# Fitting a helical minibinder to a winged helix-turn-helix regulator

A patch of aromatic and aliphatic side chains bordered by charges poses a double problem: a binder must cover the oily surface while leaving the charged groups with water or suitable partners. The target here, a winged helix-turn-helix transcriptional regulator, presented such a site to a 72-residue minibinder.

Target sequence: MICNSYKSFFKILADDCKLNVINILSKGPLTVSELCKKLSCEQSRISHCLQALKKFGFVASQVKGKHRIYSLEPKIMVPLLKLIDEHVEKYHRNLCQCNGVRWRKMK

Starting binder: SPILEMYPAFQEVMDEIATTPAQREIRSRYDKELAPYVKLFKASKDPEERRRISAKLLKLMILFTIELALNQ

Co-folded model of the target and the binder:
Amino acid sequence: MICNSYKSFFKILADDCKLNVINILSKGPLTVSELCKKLSCEQSRISHCLQALKKFGFVASQVKGKHRIYSLEPKIMVPLLKLIDEHVEKYHRNLCQCNGVRWRKMK
Amino acid sequence: SPILEMYPAFQEVMDEIATTPAQREIRSRYDKELAPYVKLFKASKDPEERRRISAKLLKLMILFTIELALNQ
Repeated sequence: MICNSYKSFFKILADDCKLNVINILSKGPLTVSELCKKLSCEQSRISHCLQALKKFGFVASQVKGKHRIYSLEPKIMVPLLKLIDEHVEKYHRNLCQCNGVRWRKMK
Repeated sequence: SPILEMYPAFQEVMDEIATTPAQREIRSRYDKELAPYVKLFKASKDPEERRRISAKLLKLMILFTIELALNQ
């Protein structure tokens, strides 16, 4: 049980779809439709990523009117995002499109 | 200690996903950078020293996992 939880944690960090969803949600809450638009990705793939992230406690959802809004869970994700941002900033030139998944660019 | 359970889980995931030459190079580099801290952790009996080493190991495992994912 504990070993499976640790594997899931690293698998989430190693998954480009899940990392991209985390990255976009770090900028604020969004619906599935908004995420699909921003990531240029099929809704079924985004919904799969969100369900996995929600099950593991990285993401929460809330119904607002007719829409379900997804957001990052701050207790876990704020410290994690700070660590990732520091790493990406330190190794900024190692992140390009030809090497796979893009992490957000600092502007 | 959680770190002794996390490290084998980390190694297993990295072995599963490192399939390109660039990813295998990243995987090889983490062995060199993490091994000294794993050795120090196993040798240490001071709870505060173990906590400090664990924080360093966790940070490095997270960063190498992300680096590998971003270098696909």

Nothing was measured experimentally; all structures and binding effects were predicted by computation.

At the start, binder helix 1 lay along target Y6, K7, F10, K11 and A14, while binder helix 3 covered a surface that included target F10, L13, A14, L83 and I84. Each design introduced replacements into the running best, initially this starting binder, and was compared with it.

## The middle of helix 3 and its neighbors

The first design, P2V/I62F, was predicted to bind much more weakly. Binder P2, in helix 1, had only grazed target Y6, whereas I62, in helix 3, had nestled among target F9, L13, L80 and L83. The variant could not be placed reliably on the target. A rigid ring may have crowded that hydrophobic pocket, although P2V could also have contributed.

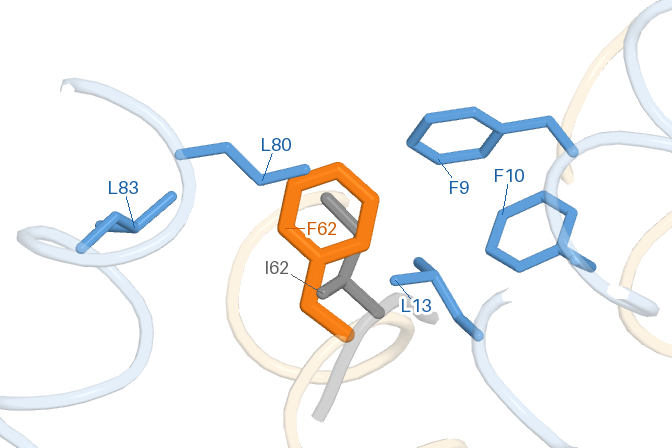
Binder I62F is shown with the old side chain in gray, the new one in orange, and target F9, F10, L13, L80 and L83 in blue. Dashes in these pictures mark polar contacts in a single prediction; the discussion ignores those that don't recur across predictions.

For I62Y/T65F, the predicted effect was strongly negative. Binder T65, a helical turn beyond I62, had touched target F10, L13 and A14. No dependable complex emerged, but two aromatic side chains on this face could plausibly have held the helix away from the target.

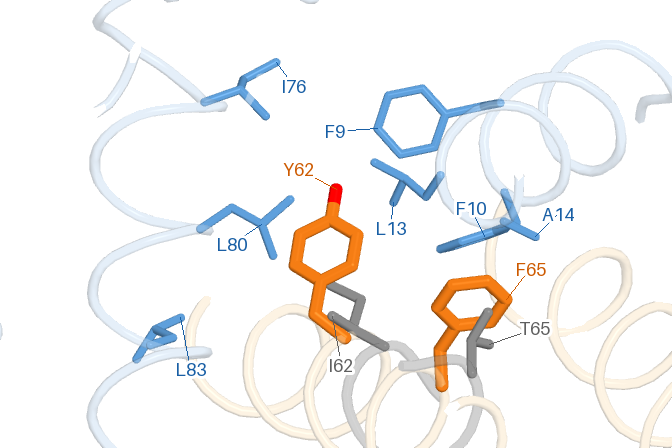
Binder I62Y/T65F is shown with target F9, F10, L13, A14, L80 and L83.

K59H/N71S left predicted binding about the same and was not retained. Binder H59 rested against target L83 as the lysine had, suggesting that either a ring or a methylene chain could supply this contact. Binder position 71, in the terminal loop, had no persistent partner before or after.

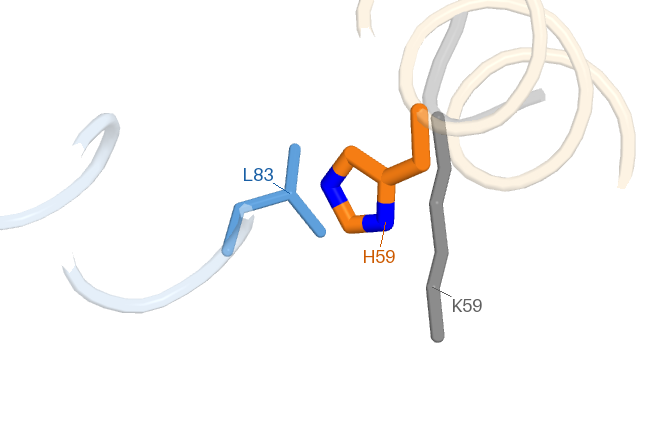
Binder K59H is shown beside target L83.

I17V/M61I was computed to be highly unfavorable. Binder I17 in helix 1 had met target A14, and M61 in helix 3 had met target F10; the variant's placement was uncertain. Both replacements preserved hydrophobicity but shortened the side chain, so reach or shape may have mattered.

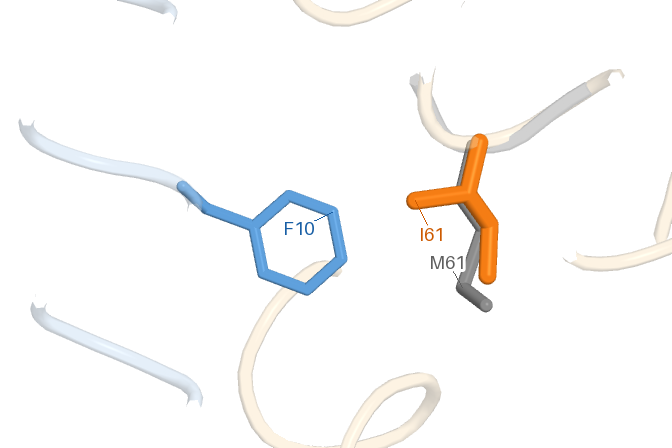
Binder M61I is shown near target F10, with the variant laid onto the earlier design's pose.

## The end of helix 3 and the surface around target A14

The E5Y/A69F design was predicted to bind more weakly. Binder E5 in helix 1 had lain against target Y6, and A69, late in helix 3, against target A14. Without a trustworthy model of the complex, the new contacts were unknown. One possibility was that a phenyl ring could not fit where a methyl group had sufficed.

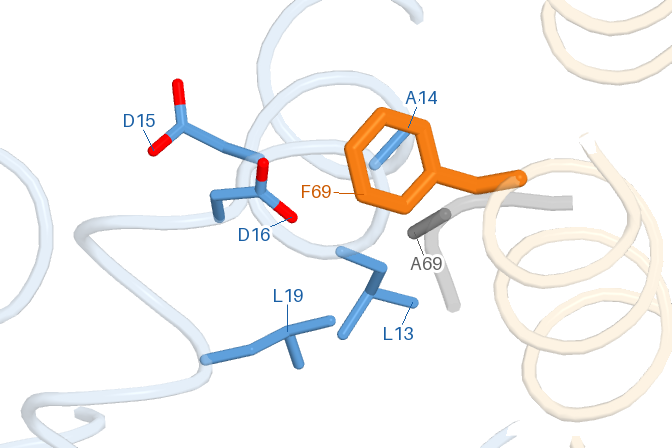
Binder A69F is shown with target L13, A14, D15, D16 and L19.

The I66V/A69G design was predicted to bind more tightly and became the running best. Binder I66 had contacted target I84; the smaller valine kept that partner and added target L13 and L19. G69 gave up the methyl contact with target A14 and skimmed the surrounding surface, while binder Q72 gained a hydrogen bond to the target A14 backbone. Trimming these side chains may have let the helix settle closer, though neither replacement was tested alone.

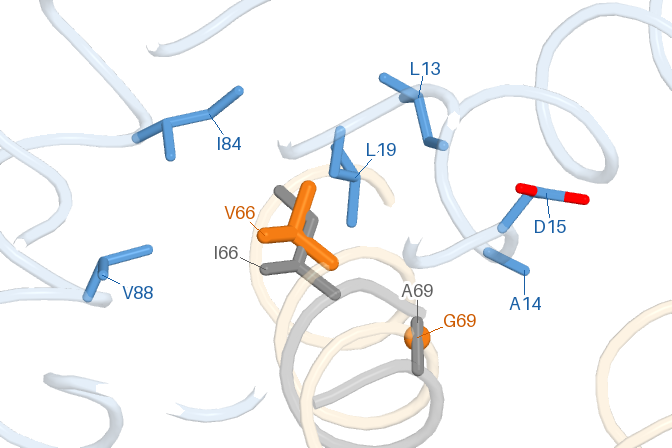
Binder I66V/A69G is shown with target L13, A14, D15, L19 and I84.

K59R/T65S was computed to be favorable, and both replacements joined I66V/A69G in the running best. Binder R59 preserved the contact with target L83. S65, lacking threonine's methyl group, still touched target L13 but no longer target F10 or A14. The contacts did not explain the gain.

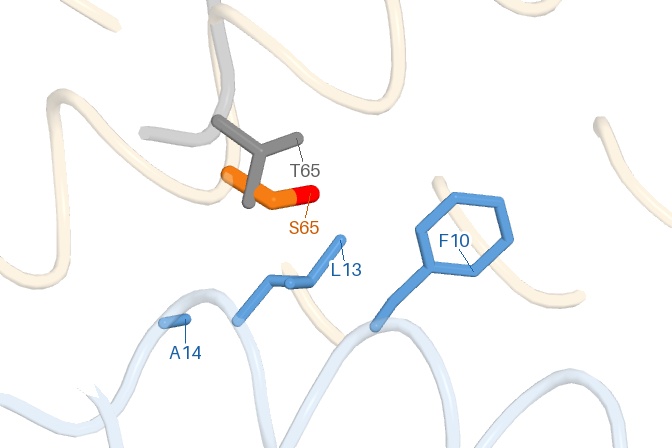
Binder T65S is shown with target F10, L13 and A14.

## The aromatic patch and its borders

With F10R/R59E, the binder was predicted to bind far more weakly. Binder F10 in helix 1 had lain against target F10, and R59 against target L83; the variant found no reliable binding position. Exchanging a hydrophobic ring for a charge could have been costly, as could reversing the charge at position 59.

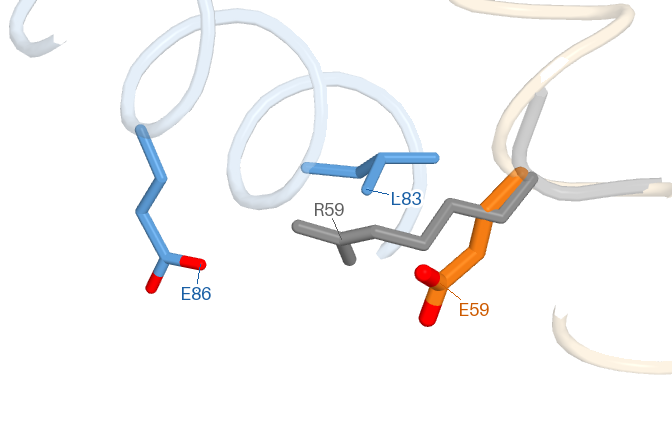
Binder R59E is shown with target L83 and E86.

The predicted effect of M6W/G69N was strongly negative. In binder helix 1, W6 kept methionine's contacts with target Y6 and F10 and added target F9. Where glycine had made only glancing contact, N69 hydrogen-bonded to the backbone of target L13 and D15 and touched target A14 and L19. However, binder V66 and L70 lost target L19, and Q72 lost its backbone hydrogen bond. The added bulk may have bought local contacts by unseating the end of helix 3.

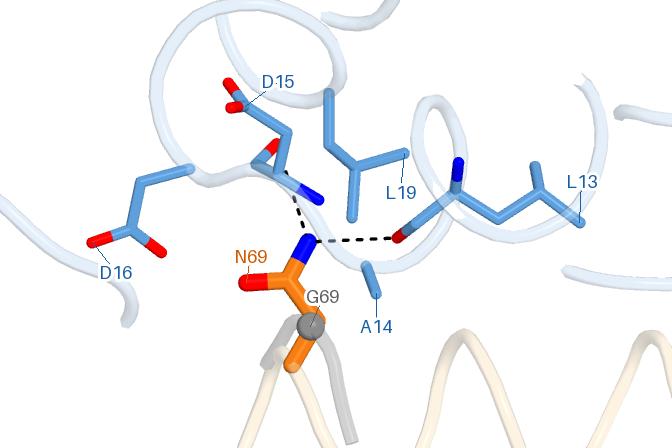
Binder G69N is shown with target L13, A14, D15, D16 and L19.

F10H/G69A was computed to be unfavorable. Binder H10 still met target F10, A69 and S65 touched target A14, and E67 gained a hydrogen bond to target H87. Meanwhile, binder A9, I62 and V66 lost target Y6, F9 and L13, respectively. The restored methyl group may have shifted the binder, although the more polar ring at position 10 could also have been responsible.

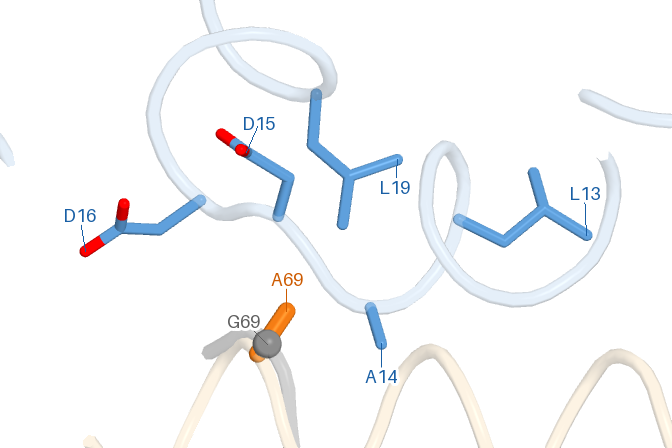
Binder G69A is shown with target L13, A14, D15, D16 and L19.

## The helix 3 face toward target L19 and I84

I62W/V66Y gave a design that was predicted to bind much more weakly. Binder I62 had occupied the pocket of target F9, L13, L80 and L83, and V66 had bridged target L13, L19 and I84. No convincing arrangement was found for the variant, consistent with large rings overfilling a surface suited to compact aliphatic groups.

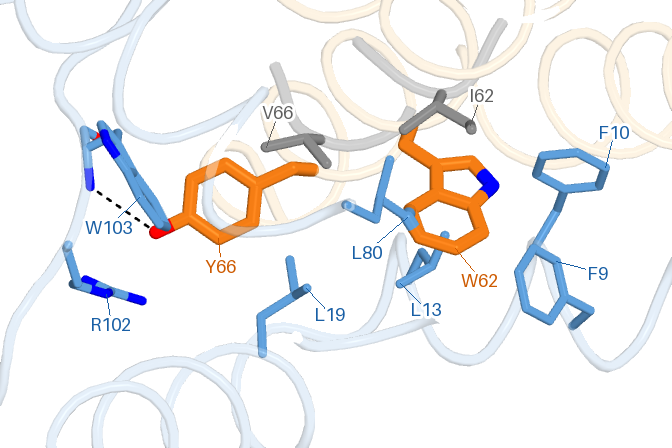
Binder I62W/V66Y is shown with target F9, F10, L13, L19, L80 and W103.

For V66W/Q72E, the predicted effect was large and negative. Binder W66 kept target L19 and I84 and reached target V88, L95 and W103, but lost target L13. In the terminal loop, E72 lacked glutamine's hydrogen bond to target A14 and put a negative charge beside target D16. Both altered packing and repulsion were plausible costs.

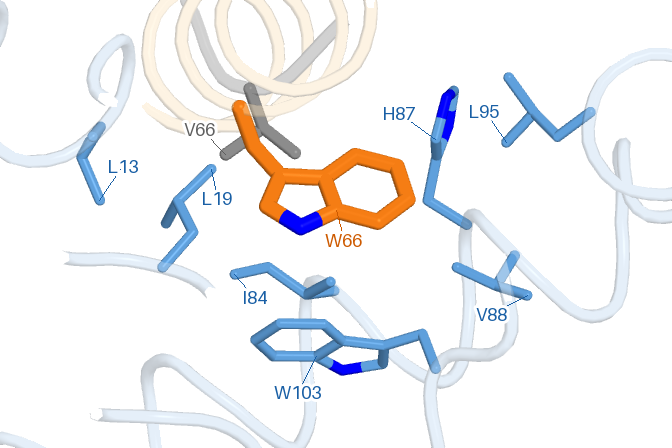
Binder V66W is shown with target L13, L19, I84, V88, L95 and W103.

The binder carrying S65I/L70Q was predicted to bind more weakly. I65 added target F10 to serine's contact with target L13. At the end of helix 3, L70 had touched target L19 and M106, whereas the polar Q70 met target W103. Binder Q72 also lost its hold on target A14 and D16. Extra bulk at 65 or reduced hydrophobicity at 70 may have loosened this end of the interface.

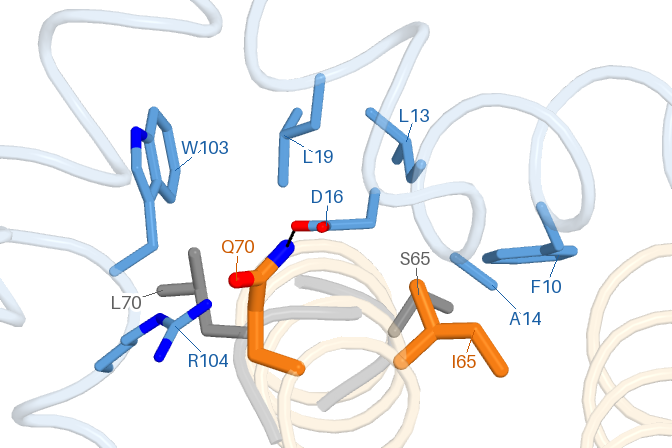
Binder S65I/L70Q is shown with target F10, L13, A14, L19 and W103.

## Helix 1 and the far end of helix 3

E5W/V66Y was computed to be very unfavorable. Binder W5 retained target Y6 and added target M1. Y66 traded valine's contact with target L13 for target V88, while binder L70 lost target L19 and Q72 lost target D16. As with tryptophan, the ring at 66 seemed unable to sit where valine had.

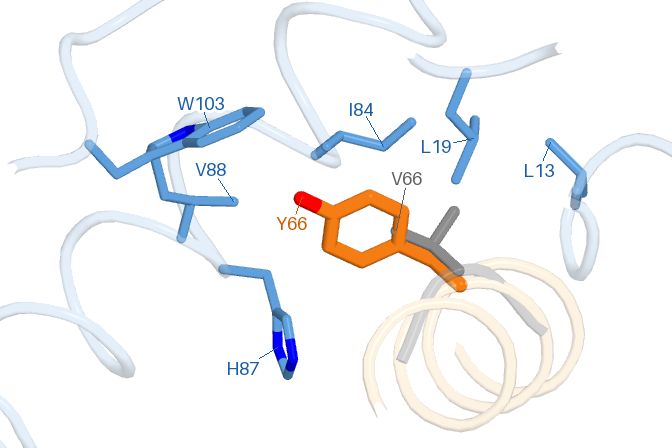
Binder V66Y is shown with target L13, L19, I84, H87 and V88.

E5M/V66W had a negative predicted effect. Binder M5 kept the contact with target Y6. W66 gained target H87 and V88 but again lost target L13, and binder I62 lost target L80. The penalty was smaller than for V66W/Q72E, which could have reflected a cost of Q72E, a benefit of E5M, or both.

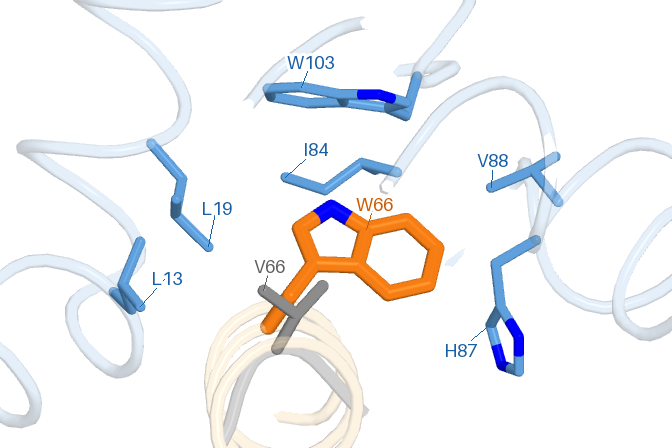
Binder V66W is shown with target L13, L19, I84, H87 and V88.

With E5D/E16W, both in helix 1, the design was predicted to bind more weakly. The shorter D5 still reached target Y6. Binder E16 had formed a salt bridge with target K11, whereas W16 simply leaned against that lysine. Loss of the charge pair was the likelier explanation, though E5D could not be excluded.

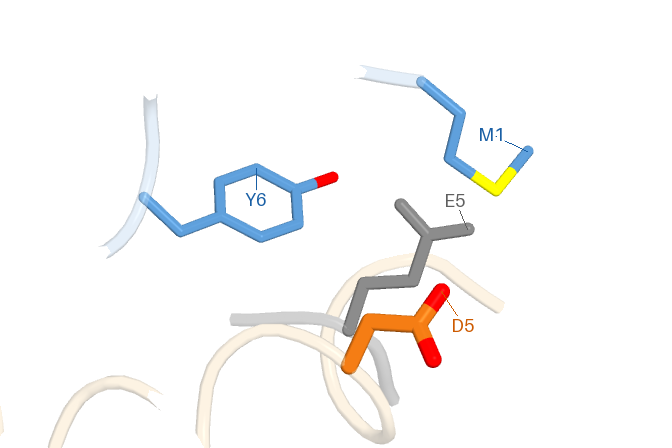
Binder E5D is shown with target M1 and Y6.

V66Y/N71I was computed to be strongly unfavorable. Binder Y66 contacted target L19, I84, V88 and W103 but no longer target L13. Binder L70 lost target L19, and Q72 lost both target A14 and D16. Because binder position 71 made no lasting contact as either residue, the disruption probably arose from the tyrosine, although this design did not isolate it.

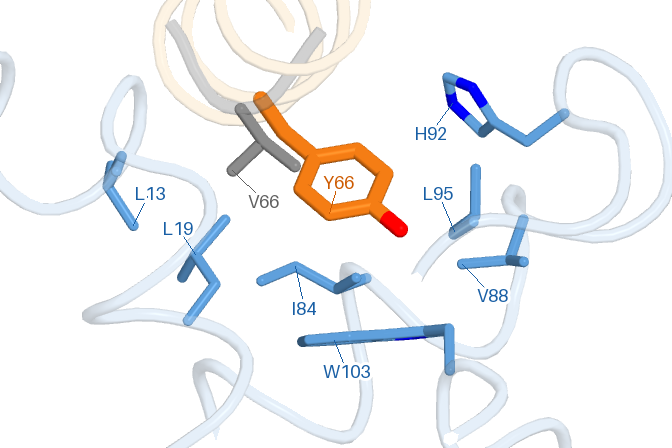
Binder V66Y is shown with target L13, L19, I84, V88 and W103.

For P2M/L34I/L70M, the predicted effect was positive, and this design became the running best. Binder M2 lay against target Y6, which proline had only brushed. M70 exchanged leucine's partners, target L19 and M106, for target V88 and W103. Position 34, in binder helix 2, had no sustained target contact before or after. Flexible methionines may have adapted well to the edges of the site, but the gain belonged to the three replacements together.

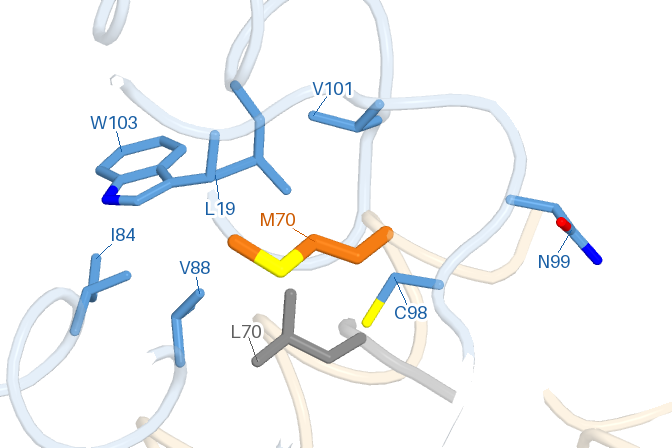
Binder L70M is shown with target L19, I84, V88 and W103.

## The whole interface

The best design overall carried P2M/L34I/K59R/T65S/I66V/A69G/L70M. It was predicted to bind far more tightly than the starting binder, and its interface was modelled with confidence.

Final binder: SMILEMYPAFQEVMDEIATTPAQREIRSRYDKEIAPYVKLFKASKDPEERRRISAKLLRLMILFSVELGMNQ

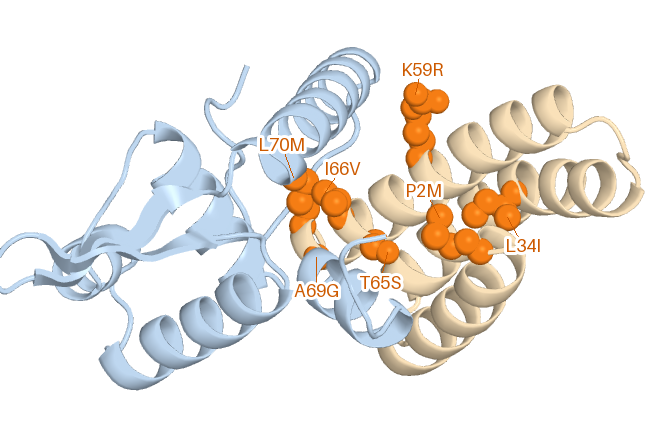
The final complex is shown with the target in pale blue, the binder in pale orange, and side chains that differ from the start as orange spheres.

The predictions favored a hydrophobic center shared between two binder helices. M6, F10 and V13 in helix 1 joined M61 in helix 3 around target F10. Branched aliphatic residues covered the adjoining surface: I62 against target F9, L13, L80 and L83, L63 against target L83 and H87, and V66 against target L13, L19 and I84. Small residues, S65 and G69, were preferred alongside them.

At the rim, the favored design kept acidic E12 and E16 paired with target K7 and K11, neutral Q72 beside target D16, and Y30 hydrogen-bonded to target H87. Long, flexible side chains completed the edges, with M2 at target Y6, R59 at target L83, and M70 at target V88 and W103.

Because replacements always came in combination, these preferences remained inferences. With that caution, the predictions argued against aromatic rings at binder positions 62 and 66, bulk at 65 and 69, polar replacements at 10 and 70, negative charge at 59 and 72, and removal of the E16 salt bridge. They favored a close fit along helix 3, even where larger side chains could reach more of the target.